# Helix 3 of a minibinder against an archaeal MBL fold metallo-hydrolase

## The chemical problem of the site

The target is an MBL fold metallo-hydrolase from Archaea, possibly one domain of a longer protein. The site offers three kinds of surface. The loop from Phe14 to Gly18 exposes backbone polar groups around one aromatic side chain, Phe17. A second loop, from Phe128 to Asp136, mixes greasy Ile132 with polar Asn130 and charged Arg134. Beside them lies a helix where Met145 and Leu149 sit among Glu142, Lys146 and Lys150. A binder must bury the greasy patches while still answering the charges and the exposed backbone.

The binder is an 89-residue minibinder that meets the site mainly through its helix 3, with Arg33 of helix 2 reaching target Glu142. Both the structures and the binding effects described here are inferred by computation; none was measured. Each variant was built on the current lead, and its substitutions were kept only if it replaced that lead.

Target sequence: MINQIKSNIWQLCFHSFGSCVYVLKINNKIILIDASSKTAQKELLNDLNKLKINPKKVNVIILTHNHYDHIENIHLFTNAKIYSPENLNESSNIKEIPELKIISAPGHSQESKCYLYKNILFSGDVLFHNGIGRTDLPGSSELQMKKSLKKLQKINYDILCPGHV

Starting binder sequence: QPPSPAERRFLRLLREYARALEHPERLTPEQVRRLMRRLGGAFMDFVRDAYERGDVDEAYLSEQGREFENVMGQLGFVLILKLDELERQ

Folding the sequences together gives this model.
Amino acid sequence: MINQIKSNIWQLCFHSFGSCVYVLKINNKIILIDASSKTAQKELLNDLNKLKINPKKVNVIILTHNHYDHIENIHLFTNAKIYSPENLNESSNIKEIPELKIISAPGHSQESKCYLYKNILFSGDVLFHNGIGRTDLPGSSELQMKKSLKKLQKINYDILCPGHV
Amino acid sequence: QPPSPAERRFLRLLREYARALEHPERLTPEQVRRLMRRLGGAFMDFVRDAYERGDVDEAYLSEQGREFENVMGQLGFVLILKLDELERQ
């Protein structure tokens, strides 16, 4: 299912289990946030086709964290530069979208990042509309999540774009 | 086909814990952790049973997985709020 968030931003959500994928057309670049799971691959490609997006024309993929259901389709985007969350910090600059702020938010995973574009927060699996990401998995931490959520409370955003809906 | 014992237990706990979330003030942090452990284990058993029987409905598993994650996310949020409350006492 394709939900238009802004004139240049779409949320792709799937019937099959897998993260949402966000499509941003900014600065003459096609940017994805997350890449979902293999089980959602057919739906992802179908939705991109409806948006008239050739996977070979995707310029950038920005990942929120490295769980399988967010990263399994990155290989379809053979011309995309991949920004992996373990290689980013809050001082990092994503060249193709320098307006995007990077927020370190460990808890669900150690490398978890949220990304802020204007008033839109791409929260991955840190924060959902009705809850938070799991902290009972290997590599997760309740204490880190509590700290990260307090940090996010201070961030000024109006629109939440989570990794799952 | 009728649901297996593993599926019945998962669906029962999912329903029971969603109802518990209507009154989160009645729960201690340890009770919330216990609910999360029990629901997590029940979901794992349900999924394992489905694959072992060779009776995998991927659409159904995806729907139940989303409901599972929704309830777990709410329990997790309640836990964080309760831990924060204890720090301030």

## The end of helix 3, over the target's helix

The first variant combined p.Phe77Tyr, p.Ile80Val and p.Asp84Gln. Carrying these substitutions, the binder was predicted to be impaired in binding relative to the current lead, which stayed as it was. In the lead, Asp84 formed a salt bridge with target Lys150; Gln84 rested against Lys146 instead. Val80 kept Lys146 and Leu149 but lost Ile80's contact with Glu142, while Tyr77 still packed on Ile132. A likely contributor is that neutral Gln cannot replace the charge of Asp, though the three changes cannot be separated.

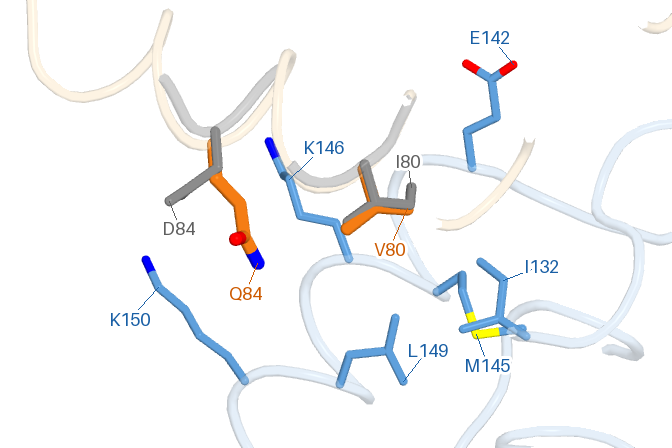
Close-up of p.Ile80Val and p.Asp84Gln, with the old side chains gray, the new ones orange, and target residues Ile132, Glu142, Met145, Lys146, Leu149 and Lys150 blue. Dashes in these pictures mark polar contacts in a single prediction; a bond that most other predictions lack is treated as absent in the text.

Another variant joined p.Glu63Gln, p.Ile80Val and p.Glu87Arg. What happened to binding with this set was that it was predicted to go down, and by a large margin, so the lead was retained. Glu63 had no lasting contact with the target, Ile80 covered Glu142, Lys146 and Leu149, and Glu87 held a salt bridge with Lys146. The variant gave no placement reliable enough to read new contacts from. Arg87 would put a positive charge near a target lysine, and that repulsion may have contributed.

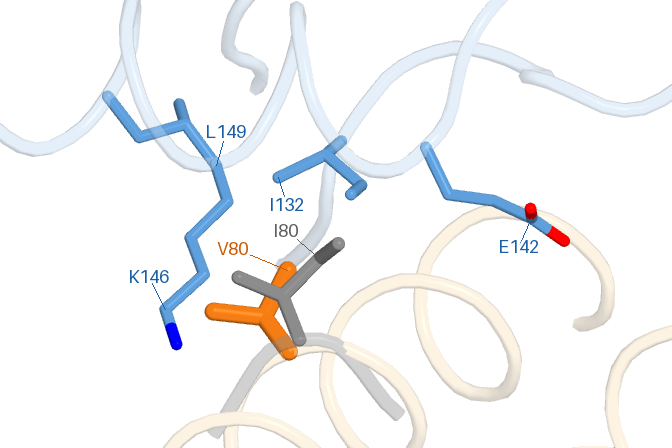
Close-up of p.Ile80Val, with target residues Ile132, Glu142, Lys146 and Leu149.

## The middle of helix 3, beside the Phe128–Ile132 loop

One variant carried a single substitution, p.Gly73Ala. Applied to this binder, it was predicted to yield a tighter binder of the target, and it became the current lead. Gly73 had only a backbone-to-backbone hydrogen bond with target Ile132. Ala73 kept that bond and added packing against Phe128 and Gly131, while the binder's Asn70 gained a hydrogen bond to Asn130. The inference is that a methyl group filled space here without disturbing the backbone contact.

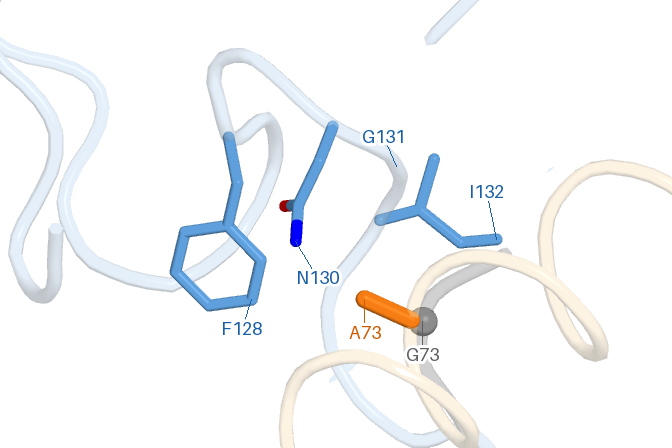
Close-up of p.Gly73Ala, with target residues Phe128, Asn130, Gly131 and Ile132.

## The greasy contact at position 80

In the new lead, position 80 was changed alone, by p.Ile80Leu. With this substitution, the overall complex was predicted to be much more loosely bound, and the lead did not change. Ile80 had packed on target Ile132, Lys146 and Leu149; Leu80 kept the last two but lost Ile132. Since Leu and Ile are equally greasy and similar in size, the shape of the side chain probably mattered.

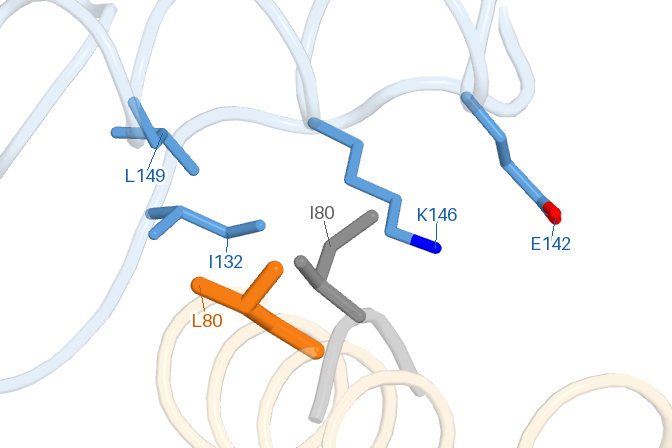
Close-up of p.Ile80Leu, with target residues Ile132, Glu142, Lys146 and Leu149.

## The start of helix 3, against the Phe14–Gly18 loop

A variant brought together p.Ala59Glu, p.Ser62Asn and p.Gly76Ser. Carrying them, the binder was predicted to be essentially unchanged in binding relative to the current lead, which was kept. Glu59 settled against target His15, which Ala59 had only grazed, and Ser76 packed on Ile132, where Gly76 had made slight contact. Asn62 touched His15, Ser16 and Phe17 as lightly as Ser62 had, and the binder's Met36 newly reached Asp136. The contacts do not explain why these additions brought no predicted gain.

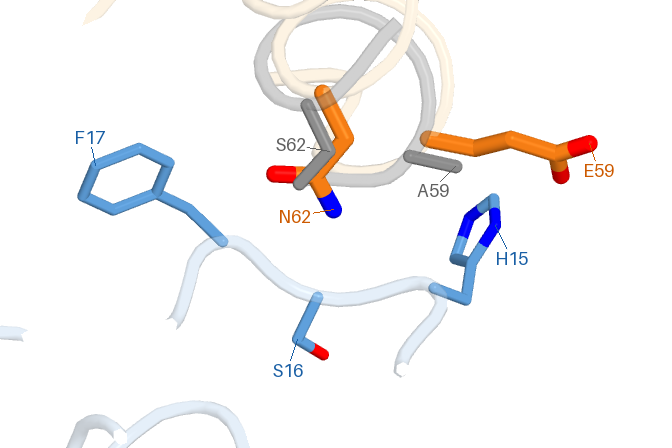
Close-up of p.Ser62Asn and p.Ala59Glu, with target residues His15, Ser16 and Phe17.

Both binder helices were altered by p.Arg33Asp, p.Ser62Ala and p.Glu69Trp. What happened to binding with this combination was that it was predicted to fall sharply, and the lead stood. Arg33 had formed a salt bridge with target Glu142, Ser62 had lightly touched the His15–Phe17 stretch, and Glu69 had packed on Phe17. No trustworthy arrangement emerged for the variant, so its contacts cannot be compared. Asp33 would set one negative charge near another, a plausible part of the loss, but the other two changes may share it.

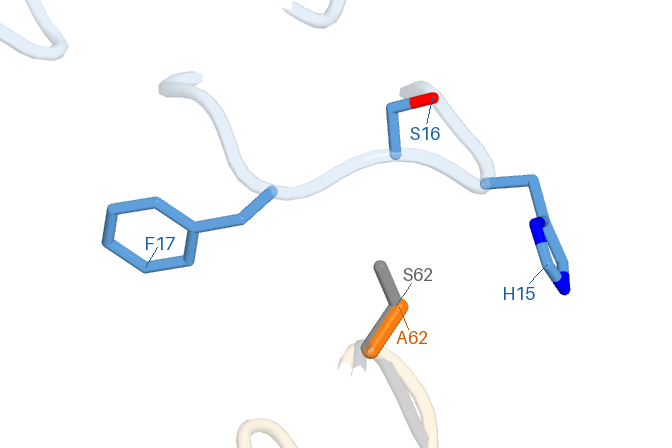
Close-up of p.Ser62Ala, with the variant laid onto the earlier design's pose and target residues His15, Ser16 and Phe17 drawn.

## Position 80 and its neighbors

Position 80 was next tested with p.Ile80Thr alone. Applied to this binder, the substitution was predicted to yield a far looser binder of the target, and the lead was unchanged. Thr80 still packed on target Lys146 and Leu149 but no longer on Ile132. Thr is smaller and more polar than Ile, which probably suits this greasy contact poorly.

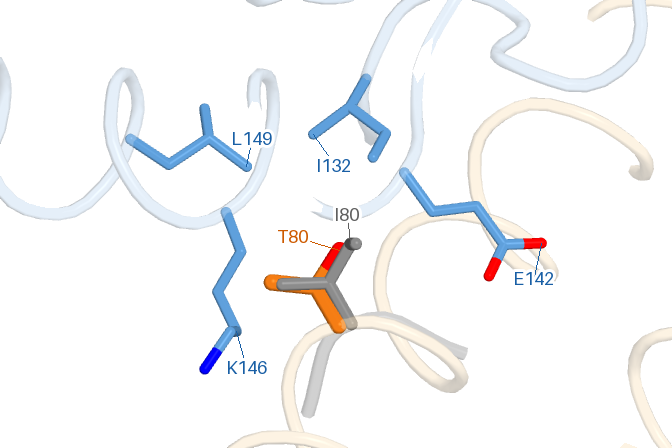
Close-up of p.Ile80Thr, with target residues Ile132, Glu142, Lys146 and Leu149.

A further variant grouped p.Phe68Tyr, p.Ile80Met and p.Asp84Glu. With these three, the overall complex was predicted to be far more loosely bound, so none was carried forward. Met80 kept all of Ile80's contacts and added target Glu142 and Met145. Elsewhere, Glu84 made only marginal contact with Lys150 in place of Asp84's salt bridge, and the binder's Met72 lost its packing on Arg134. Tyr68 exchanged packing on Arg134 for a hydrogen bond to it. The weakened charge pairing at position 84 may account for part of the result, but the changes were not tested apart.

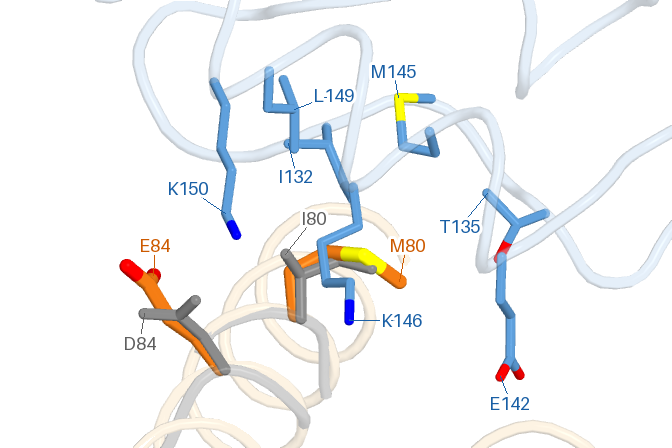
Close-up of p.Ile80Met and p.Asp84Glu, with target residues Ile132, Thr135, Glu142, Met145, Lys146, Leu149 and Lys150.

An aromatic side chain was tried at the same place with p.Ile80Phe. Carrying it, the binder was predicted to be impaired in binding relative to the current lead, which remained. Phe80 packed on target Lys146 and Leu149 and, like Leu80 and Thr80, lost Ile132. Greasiness alone therefore seems not to be enough; the loss of Ile132 is common to all three.

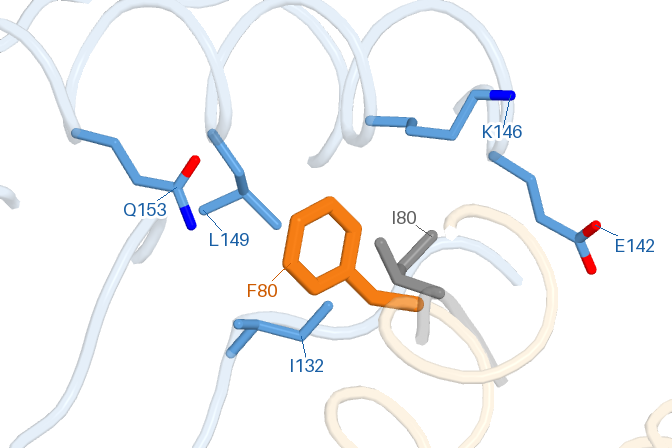
Close-up of p.Ile80Phe, with target residues Ile132, Glu142, Lys146, Leu149 and Gln153.

One turn earlier in the helix came p.Phe77Met. What happened to binding with this substitution was that it was predicted to stay about where it was, and the lead was kept. Both Phe77 and Met77 packed on target Gly131 and Ile132. Two sizable, greasy side chains probably serve this contact equally well.

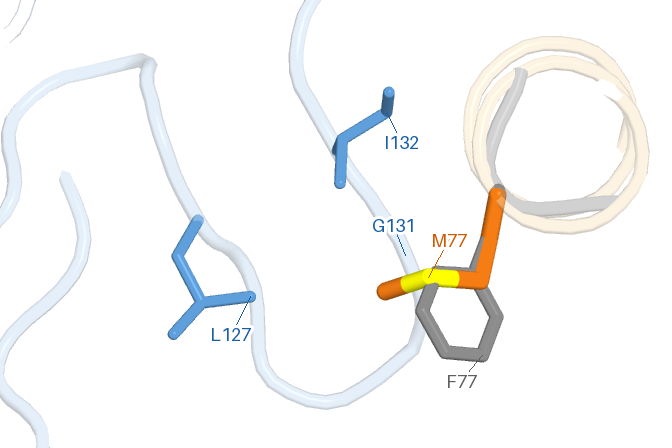
Close-up of p.Phe77Met, with target residues Leu127, Gly131 and Ile132.

## Along the length of helix 3

Three separate contacts changed at once with p.Arg66Lys, p.Phe68His and p.Glu87Gln. Applied to this binder, the set was predicted to yield a far looser binder of the target, and the lead held. Lys66 did well by contacts: its side chain hydrogen-bonded to the backbone of target Phe14 and His15, where Arg66 had reached only His15, and it also packed on His15. But His68 hardly met Arg134, on which Phe68 had packed, and Gln87 kept just a hydrogen bond to Lys146 where Glu87 had salt bridges with Lys146 and Lys150. The missing negative charge at position 87 is a likely contributor.

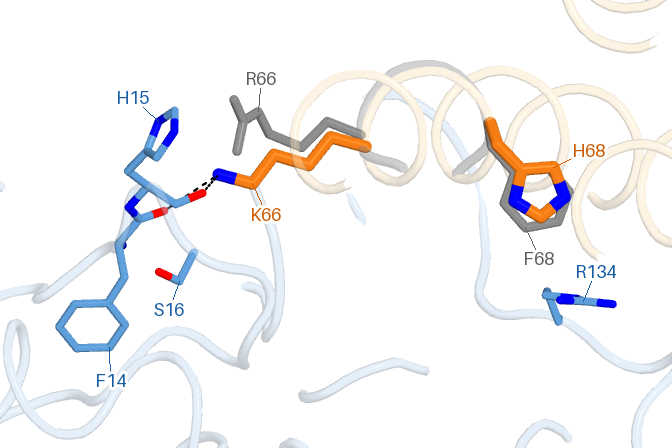
Close-up of p.Arg66Lys and p.Phe68His, with target residues Phe14, His15, Ser16 and Arg134.

Another set comprised p.Ser62Lys, p.Glu69Phe and p.Met72Arg. With it, the overall complex was predicted to be far more loosely bound, and the lead was not replaced. In the lead, Ser62 brushed the His15–Phe17 stretch, Glu69 packed on target Phe17 and Met72 packed on Arg134. The variant's modelled position was too uncertain to show what replaced them. Arg72 would bring a positive charge toward Arg134, which may have hurt, though the contacts cannot settle it.

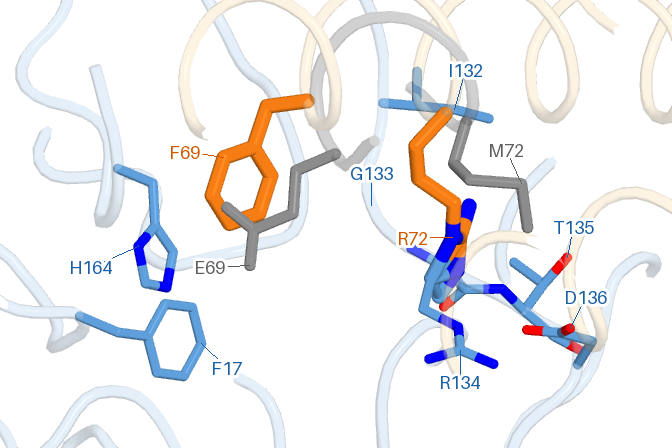
Close-up of p.Met72Arg and p.Glu69Phe, with target residues Phe17, Ile132, Gly133, Arg134, Thr135, Asp136 and His164.

The middle of the helix was revisited with p.Arg66Tyr, p.Asn70Asp and p.Ala73Ser. Carrying these, the binder was predicted to be severely impaired in binding relative to the current lead, which stayed in place. Tyr66 gained contacts: its side chain hydrogen-bonded to the backbone of target Phe14 and Ser16 and packed on Ser16 and Phe17. Ser73 kept every contact of Ala73. Asp70, however, lost Asn70's hydrogen bond to Asn130. That is the one evident loss, so it is the leading suspect, but it was not isolated.

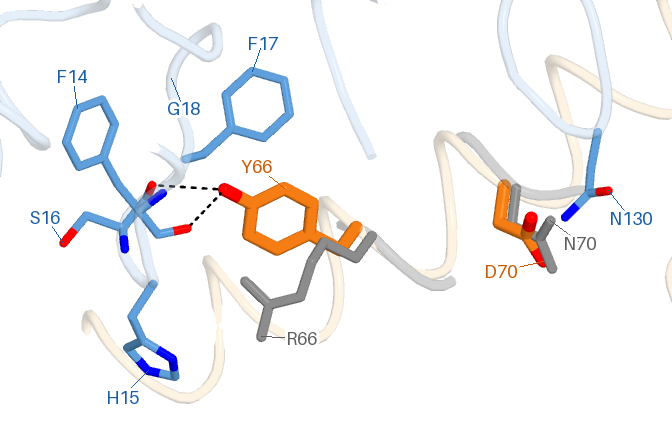
Close-up of p.Arg66Tyr and p.Asn70Asp, with target residues Phe14, His15, Ser16, Phe17, Gly18 and Asn130.

## The lysine pair

The acid facing the target's lysines was removed on its own by p.Glu87Ala. What happened to binding with this substitution was that it was predicted to drop steeply, and the lead was retained. Glu87 had formed salt bridges with target Lys146 and Lys150; Ala87 made only faint contact with Lys146. The binder's Met72 also lost its packing on Arg134. Losing the negative charge is the simplest explanation.

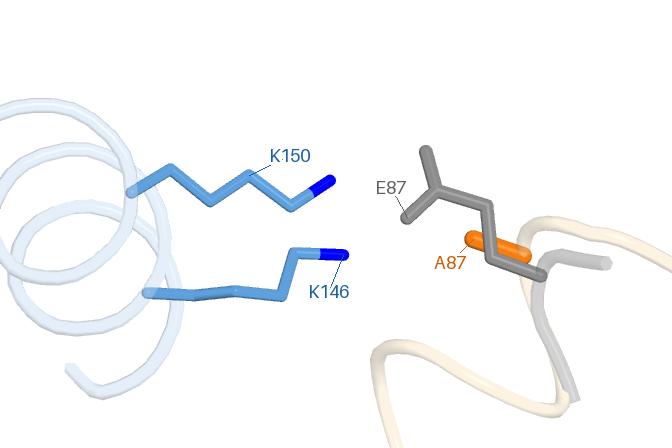
Close-up of p.Glu87Ala, with target residues Lys146 and Lys150.

## The Phe17 loop and the target's helix together

Two regions changed together with p.Gly65Ala, p.Arg66Tyr and p.Ile80Met. Applied to this binder, the combination was predicted to yield a tighter binder of the target, and it became the current lead. Ala65 packed on target Phe17, which Gly65 had not steadily touched. The side chain of Tyr66 hydrogen-bonded to the backbone of Phe14, Ser16 and Gly18 and packed on Ser16 and Phe17, replacing Arg66's single bond to the backbone of His15. Met80 kept Ile132, Lys146 and Leu149 and added Glu142 and Met145, while Ser62 gained packing on Phe17. The broader greasy contact probably helped, but the credit cannot be divided among the three.

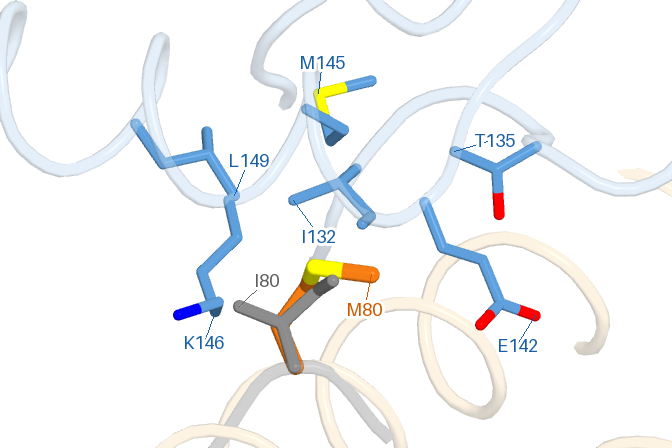
Close-up of p.Ile80Met, with target residues Ile132, Thr135, Glu142, Met145, Lys146 and Leu149.

This was the best design of the run, predicted to bind far more tightly than the starting binder. It differs from the start by p.Gly65Ala, p.Arg66Tyr, p.Gly73Ala and p.Ile80Met.

Final binder sequence: QPPSPAERRFLRLLREYARALEHPERLTPEQVRRLMRRLGGAFMDFVRDAYERGDVDEAYLSEQAYEFENVMAQLGFVLMLKLDELERQ

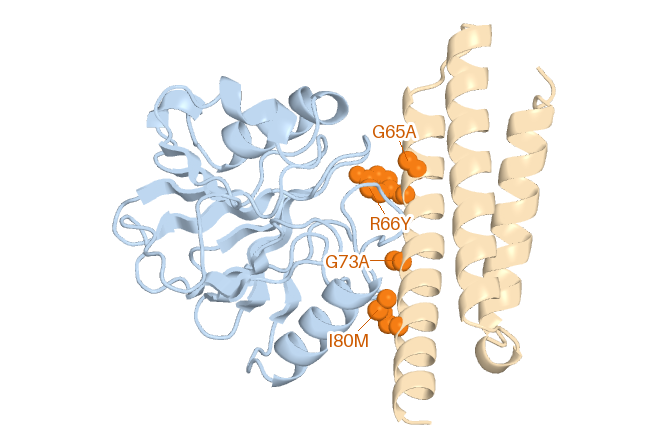
The whole final complex, with the target pale blue, the binder pale orange, and the side chains that differ from the start as orange spheres.

## What this target wants from a binder

The predictions most clearly favor an acid at position 87, facing target Lys146 and Lys150: Ala alone was costly, and Gln and Arg appeared only in losing sets. Asp84 appears to do similar work at Lys150, though its replacements were never tested alone.

Position 80 needs a greasy side chain that reaches Ile132 as well as Leu149. Leu, Thr and Phe each lost Ile132 and were predicted to weaken binding. Met keeps it and belongs to the best design, yet it also appeared in a losing set, so its own effect is unproven. Position 77 accepts Phe or Met.

At position 73, the predictions favor a small Ala over Gly. Near Phe17, Ala65 and Tyr66 look promising as part of the winning set, although Tyr66 also appeared in a losing one. Asn70 is worth keeping for Asn130, and Arg33 for Glu142, both with less certainty.

What to avoid, as far as the predictions show, is removing negative charge opposite the lysines. Placing like charges together, as with Arg87 near Lys146, Asp33 near Glu142 or Arg72 near Arg134, also looks unwise, though each was tried only alongside other changes.